Target, a DUF507 family protein from Leptospira: MQMKLIQESKAILVQNLHLTNEDAIAVISKAIKKELTIRKTTLELLEISTLSERTSFVRAVVKHVKDQVMENPEWRSNQVERYIEKFYQTLHKIMNPDPER

Starting design, an 89-residue minibinder: SLTVEEVARAVENAKSEEEARRIALDRLRRRLGIEEAYLDYAEEEIKENGETPEAREELRVAREIEDEVKSEIKTLKKAIKRGKKKLAQ

In silico complex, binder last:
Amino acid sequence: MQMKLIQESKAILVQNLHLTNEDAIAVISKAIKKELTIRKTTLELLEISTLSERTSFVRAVVKHVKDQVMENPEWRSNQVERYIEKFYQTLHKIMNPDPER
Amino acid sequence: SLTVEEVARAVENAKSEEEARRIALDRLRRRLGIEEAYLDYAEEEIKENGETPEAREELRVAREIEDEVKSEIKTLKKAIKRGKKKLAQ
Repeated sequence: MQMKLIQESKAILVQNLHLTNEDAIAVISKAIKKELTIRKTTLELLEISTLSERTSFVRAVVKHVKDQVMENPEWRSNQVERYIEKFYQTLHKIMNPDPER
Repeated sequence: SLTVEEVARAVENAKSEEEARRIALDRLRRRLGIEEAYLDYAEEEIKENGETPEAREELRVAREIEDEVKSEIKTLKKAIKRGKKKLAQ
């Protein structure tokens, strides 16, 4: 799970914003670690949590990434909100591989 | 206190996948809360008195709980899968 989250985040951040591979990995790793620390949990525990809890976790991670991007003008684009929503949908799918709609 | 096997049985027989996950998570969060308490006690002891035998024992207990939780996660994930199959029948 963690490697998939990092790889897909890197792809979106590098392709759609002005981050290097290294910066993208650092941004997403810091965001995941921050939120796991706040919730006193692990990705393994989140795999057995409810859909609501996993959704809340993904939203928080995406917010941490957005905050880091907004603090670094060189990384931003004029369509940041569109890429942030795409980013959320991608990470949500990784955290919830059996989507029910 | 229930064993992980007793919790796994309750997880497998839950009325929904969401309930099964809540039961499993509630068990694991209680276990991790106990681990955190031992880590907090050890940290305070080390800060005041250094690495005493008491601090070492608290760290050993915390590590033991962490290892047990890793094993319980595997057991409870399997129970969730079995319960999901039962609900689909």

The site centers on a short target helix carrying the hydrophobic L45, L46 and I48 beside the acidic E44 and E47. Loops flank it, with K40, T41 and T42 on one side and S49 and T50 on the other, and the next helix supplies E53 and R54. The binder meets this surface with R21, L25, L28, R29, L32 and E36 on helix 2, and I73, K77 and I80 on helix 3.

All structures and binding effects here are computed, and none is measured. Each round mutates the parent, the best binder design up to that point.

## Round 1

R21→A truncates an arginine that hydrogen-bonds to the backbone of target E47 and rests against I48, but also sits near the like-charged target R54. Predicted binding is reduced, and the variant has no reliable pose. Any relief from repulsion is probably outweighed by the loss of the arginine's contacts.

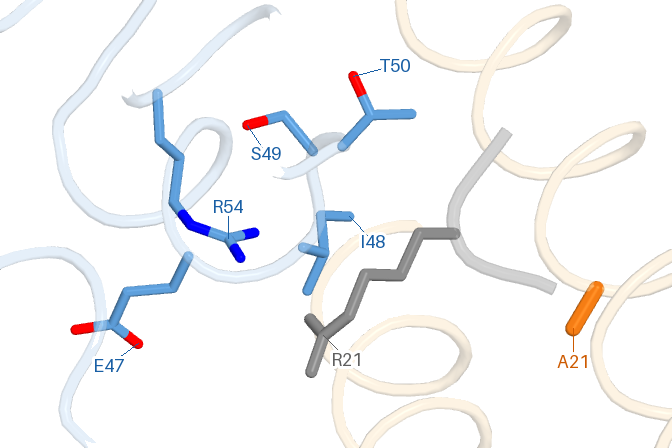
R21→A laid onto the parent's pose, with the old side chain gray, the new one orange, and target residues, including E47, I48 and R54, blue. Dashes in these pictures mark polar contacts in a single prediction; the text counts only contacts that most of the models share.

## Round 2

R21→M + R22→S + K77→V replaces two residues that contact target E47 and I48, along with R22, which has no stable partner. The combination reduces predicted binding and leaves the pose uncertain. Valine cannot keep the K77 salt bridge to E47, a plausible cost, but the three effects cannot be separated.

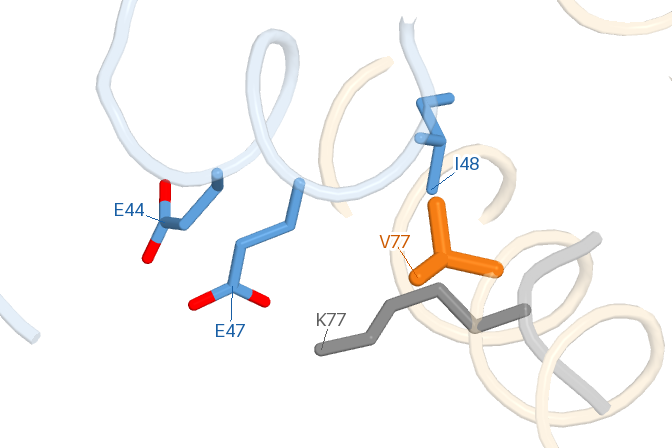
K77→V laid onto the parent's pose, with target E44, E47 and I48.

## Round 3

R21→G + R29→M + I80→L alters the arginine beside target E47, the arginine salt-bridged to target E53, and an isoleucine lying against target I48. Predicted binding is reduced, with no dependable placement of the binder. Removing both arginines may leave too few polar contacts, and glycine may also destabilize helix 2.

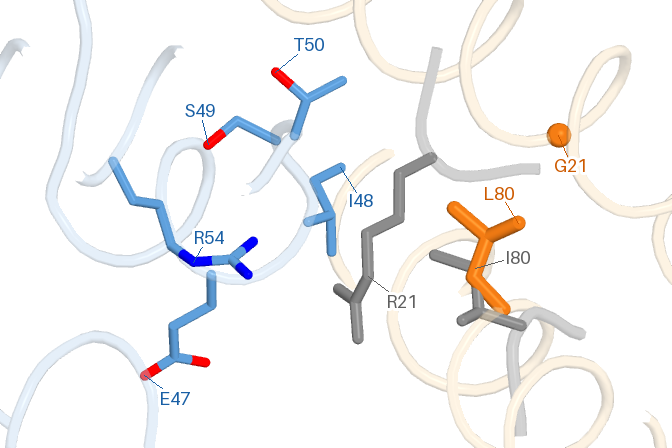
R21→G and I80→L laid onto the parent's pose, near target E47, I48 and R54.

## Round 4

E18→Q neutralizes a helix 2 glutamate that only grazes target T50. The result is reduced predicted binding and an unresolved pose. So faint a contact does not explain the loss, although the negative charge might help offset binder R21 and target R54.

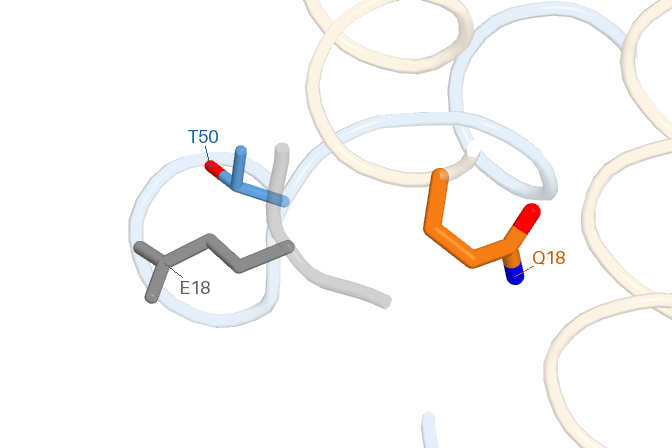
E18→Q laid onto the parent's pose, with target T50.

## Round 5

R21→A + E45→A + E72→D changes the arginine at target E47 and I48, plus two binder glutamates without lasting target contacts. Predicted binding is reduced, and the pose is unreliable. Given round 1, the alanine at position 21 could account for this by itself.

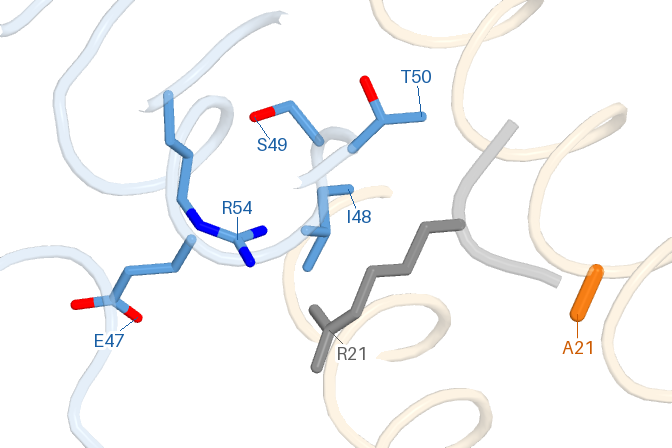
R21→A laid onto the parent's pose, near target E47, I48 and R54.

## Round 6

R21→L puts a branched hydrocarbon where arginine touches target I48 and hydrogen-bonds to the E47 backbone. This reduces predicted binding. No trustworthy pose emerges, but the result suggests that hydrophobic bulk near I48 cannot replace the arginine's polar end.

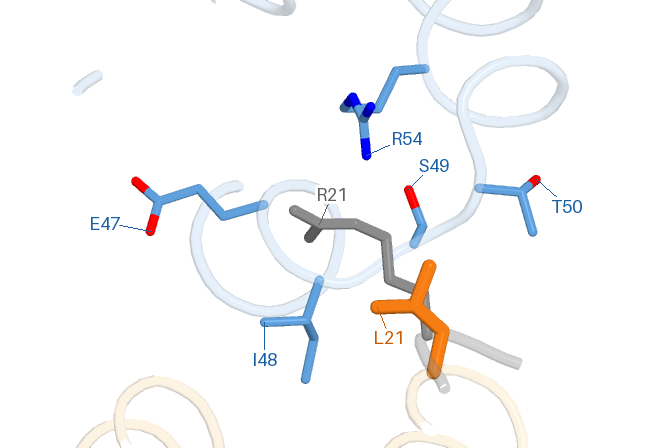
R21→L with target E47, I48, S49, T50 and R54.

## Round 7

R21→Y + L25→S + K84→R replaces the same arginine, a leucine resting on target S49, and a lysine that brushes target D98. Predicted binding is essentially unchanged, and the parent is kept. The new contacts cannot be assigned with confidence. Tyrosine's length and hydroxyl may partly stand in for arginine, or the mutations may offset one another.

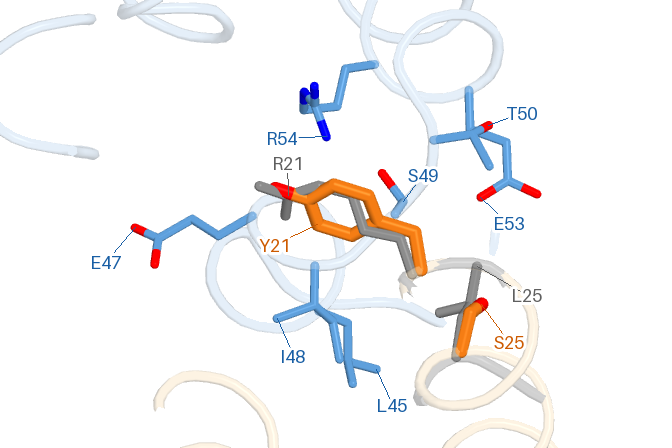
R21→Y and L25→S laid onto the parent's pose, near target E47, I48 and S49.

## Round 8

R21→H places a polar, mostly neutral ring at the contact with target E47 and I48. Predicted binding is about unchanged, though the pose is uncertain, and the mutation is not retained. Since alanine and leucine both fare worse, position 21 appears to prefer a side chain that can hydrogen-bond.

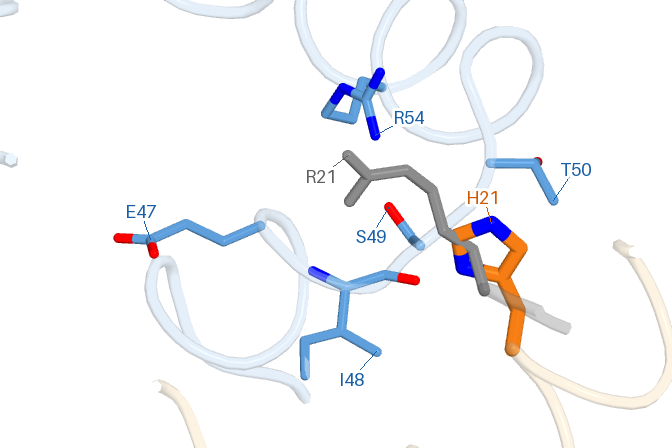
R21→H with target E47, I48, S49, T50 and R54.

## Round 9

A24→Y + E36→W + I80→M changes both ends of the interface. Binder A24 skims target I48, I80 lies against it, and E36 forms a salt bridge with target K40. Together the mutations reduce predicted binding, and the binder has no clear placement. Crowding around I48 is one possible cause, but this round isolates none of the three.

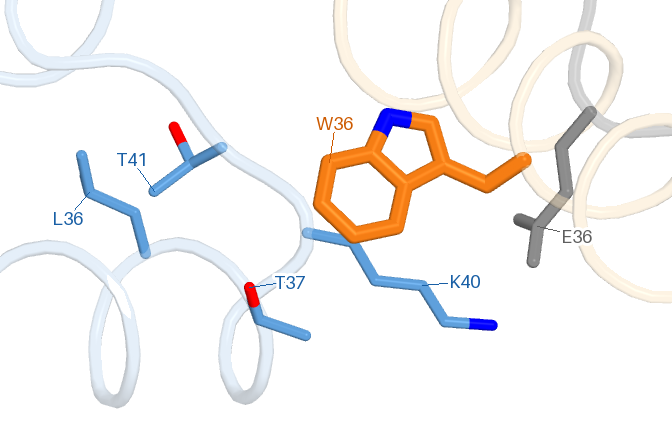
E36→W with target L36, T37, K40 and T41.

## Round 10

A24→V enlarges the helix 2 alanine that just reaches target I48. Predicted binding is reduced, without a reliable pose to show why. Valine suits helices less well than alanine, and both this result and round 9 are consistent with limited room at position 24.

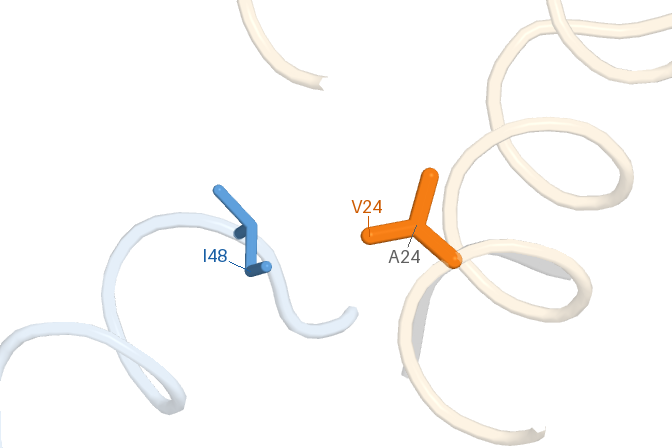
A24→V with target I48.

## Round 11

E36→W alone replaces the glutamate that lies against target K40 and pairs with its charge. Predicted binding is improved, and this variant becomes the parent.

W36 packs against target T37 and K40. Binder D40 now forms a salt bridge with that lysine, while R21 loses its packing against target I48. The broad indole ring probably helps by covering nonpolar parts of T37 and K40 while the lysine's charge still has a partner. The loss in round 9 therefore likely involves the mutations at 24 or 80.

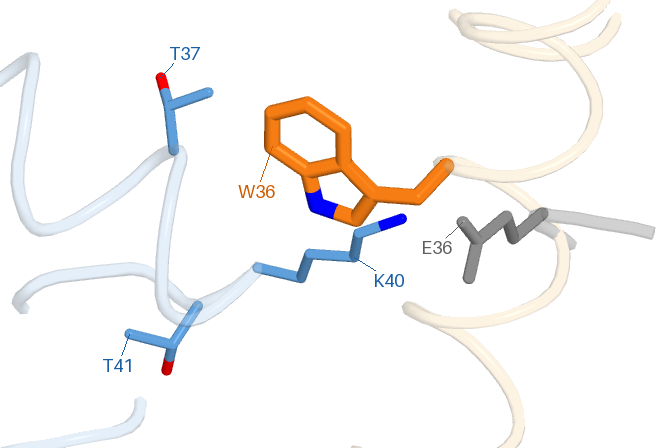
E36→W with target T37, K40 and T41.

## Round 12

W36→D + I73→Q + I80→V changes the tryptophan on target T37 and K40, an isoleucine now against target E44, and another at the fringe of target I48. Predicted binding is greatly reduced, and the pose is no longer dependable. Making two hydrophobic contact residues polar probably strips packing from both helices, although their shares of the loss are unknown.

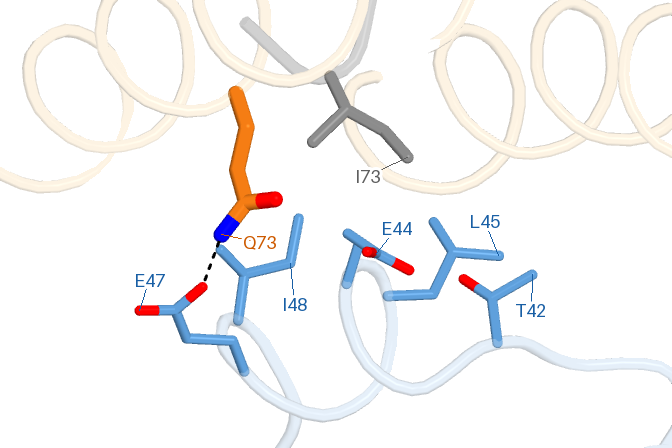
I73→Q with target T42, E44, L45, E47 and I48.

## Round 13

E45→D shortens a binder glutamate on helix 2 that has no persistent target contact. This leaves predicted binding essentially unchanged, and the parent stays. D45 is likewise unengaged, as expected of a conservative change outside the interface. Binder I73 picks up contact with target L45, without evident benefit.

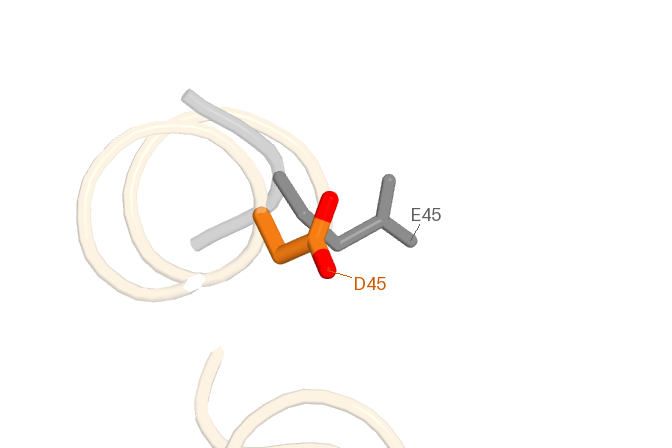
Binder E45→D, with no target residue close enough to be drawn.

## Round 14

R29→K + L32→W + I73→R alters the salt bridge to target E53, the leucine on target L45 and the isoleucine on target E44. Predicted binding is sharply reduced, with no credible pose. Tryptophan may be too large for the space beside L45, and arginine may bring charge into a packed region. Neither is tested alone, and the shorter lysine could also contribute.

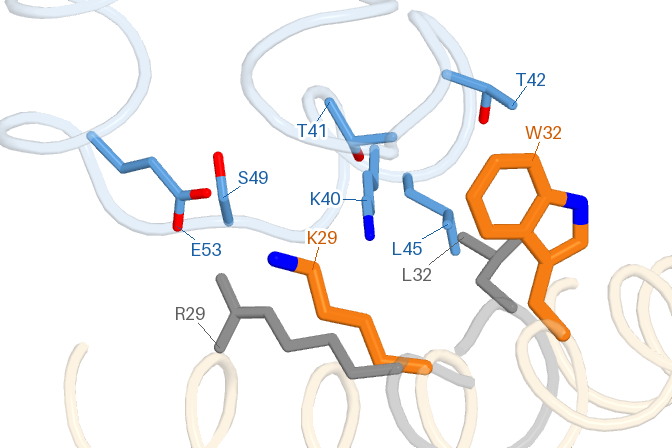
L32→W and R29→K near target T41, T42, L45 and E53.

## Round 15

L25→Y + E66→R + K84→R replaces a leucine that touches target L45, I48 and S49 in this parent, plus two helix 3 residues without stable target contacts. Predicted binding is greatly improved, and all three mutations join W36 in the new parent.

Y25 hydrogen-bonds to target T41 and packs against L45, L46, S49 and E53. Binder E18 settles against target T50, and R21 gains packing on target I48 and a hydrogen bond to the E47 backbone. The salt bridges from binder R29 to target E53 and from binder D40 to target K40 disappear, as does the contact of W36 with target T37.

Tyrosine is the likeliest contributor, because its ring covers the hydrophobic center while its hydroxyl can reach the polar rim. Neither new arginine engages the target steadily, but an electrostatic or structural contribution from them cannot be excluded.

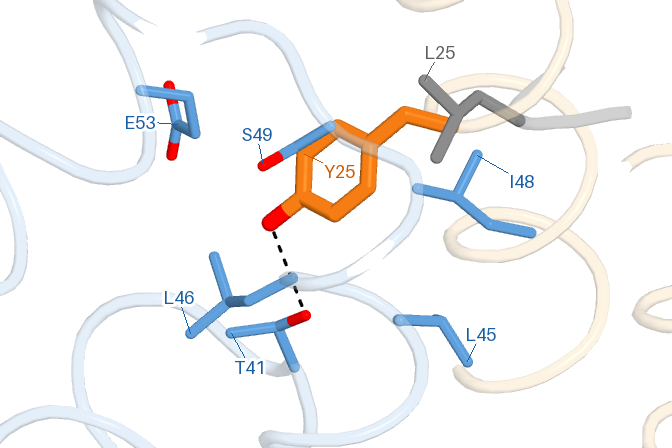
L25→Y with target T41, L45, L46, I48, S49 and E53.

## Round 16

L32→F enlarges a leucine nestled against target T41, T42 and L45. Predicted binding is about unchanged, so leucine is kept. F32 preserves those contacts and adds target K40, while W36 regains target T37. The position seems to accept a phenyl ring, but the extra contacts bring no clear advantage.

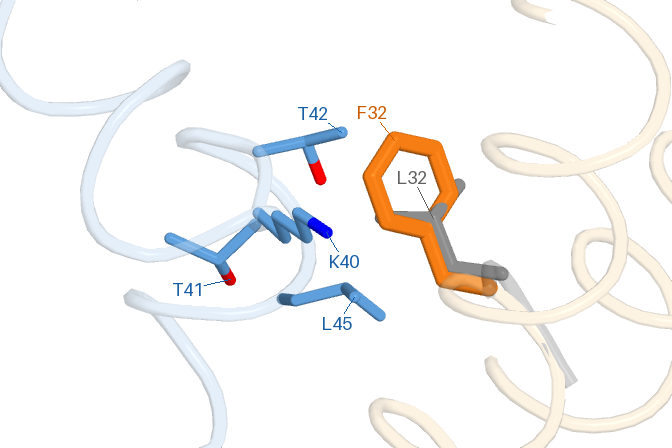
L32→F with target K40, T41, T42 and L45.

## Round 17

E18→L + Y25→I + K81→R replaces the glutamate on target T50, the tyrosine reaching from target T41 to E53, and a lysine with no regular partner. Predicted binding is strongly reduced, and the pose becomes uncertain. Isoleucine has neither the reach nor the hydroxyl of tyrosine, which is a likely cause. Round 4 suggests that losing E18 may matter too.

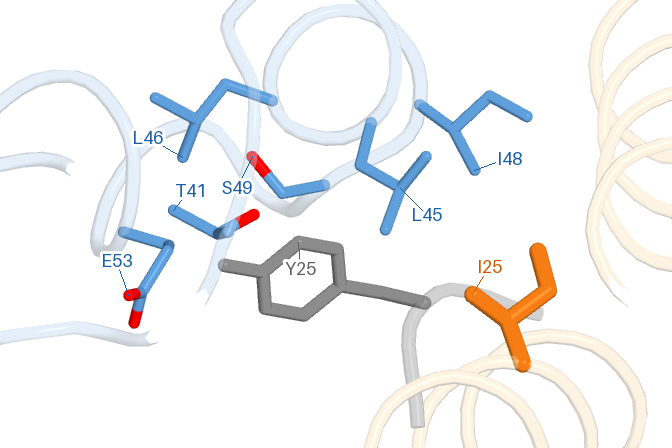
Y25→I laid onto the parent's pose, near target T41, L45, L46 and E53.

## Round 18

D67→A removes a helix 3 charge that makes no sustained contact with the target. Predicted binding is effectively unchanged, and the parent is retained. Alanine makes no such contact either, which probably explains the indifference.

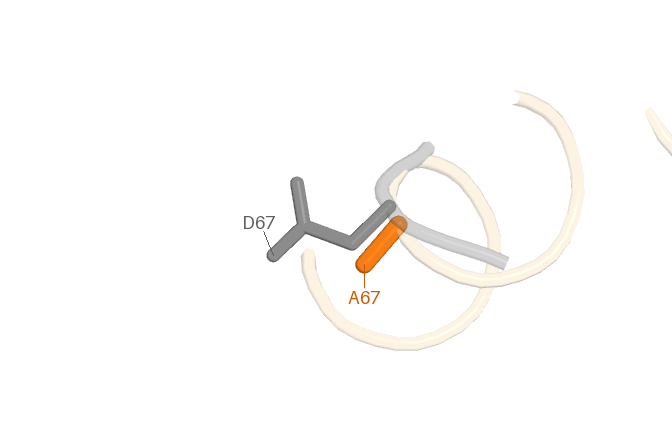
D67→A, with no target residue close enough to be drawn.

## Final design

The best design comes from round 15 and carries L25→Y + E36→W + E66→R + K84→R. Its predicted binding is greatly improved over the start, and its interface is modelled with confidence.

Final sequence: SLTVEEVARAVENAKSEEEARRIAYDRLRRRLGIEWAYLDYAEEEIKENGETPEAREELRVAREIRDEVKSEIKTLKKAIKRGRKKLAQ

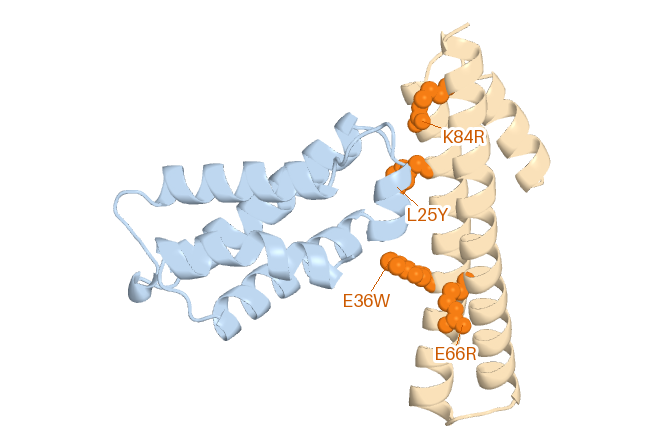
The final complex, with the target pale blue, the binder pale orange, and side chains that differ from the start as orange spheres.

## What the predictions favor

The predictions favor a binder that covers target L45, L46 and I48 with hydrophobic side chains and supplies polar partners around them. Binder Y25, L28, L32 and I73 form this center. Position 25 appears to suit an aromatic ring with a hydroxyl for target T41, although tyrosine is never tested alone. Position 32 accepts leucine or phenylalanine. At position 36, tryptophan against target K40 is preferred to glutamate, the only gain traced to a single mutation.

At the rim, position 21 favors a sizeable hydrogen-bonding side chain. In the final model, R21 bonds to the backbone of target E47, I48 and S49 despite the nearby target R54. Binder R29 reaches the backbone of target R39, and binder K70 and K77 pair with target E44 and E47, respectively. Beside target T50, glutamate is preferred to glutamine at position 18.

The predictions argue against small or purely hydrophobic residues at 21 and against enlarging A24. With less certainty, because the evidence comes from combined mutations, they also disfavor isoleucine at 25, tryptophan at 32, aspartate at 36, polar or charged residues at 73, and loss of the lysine at 77.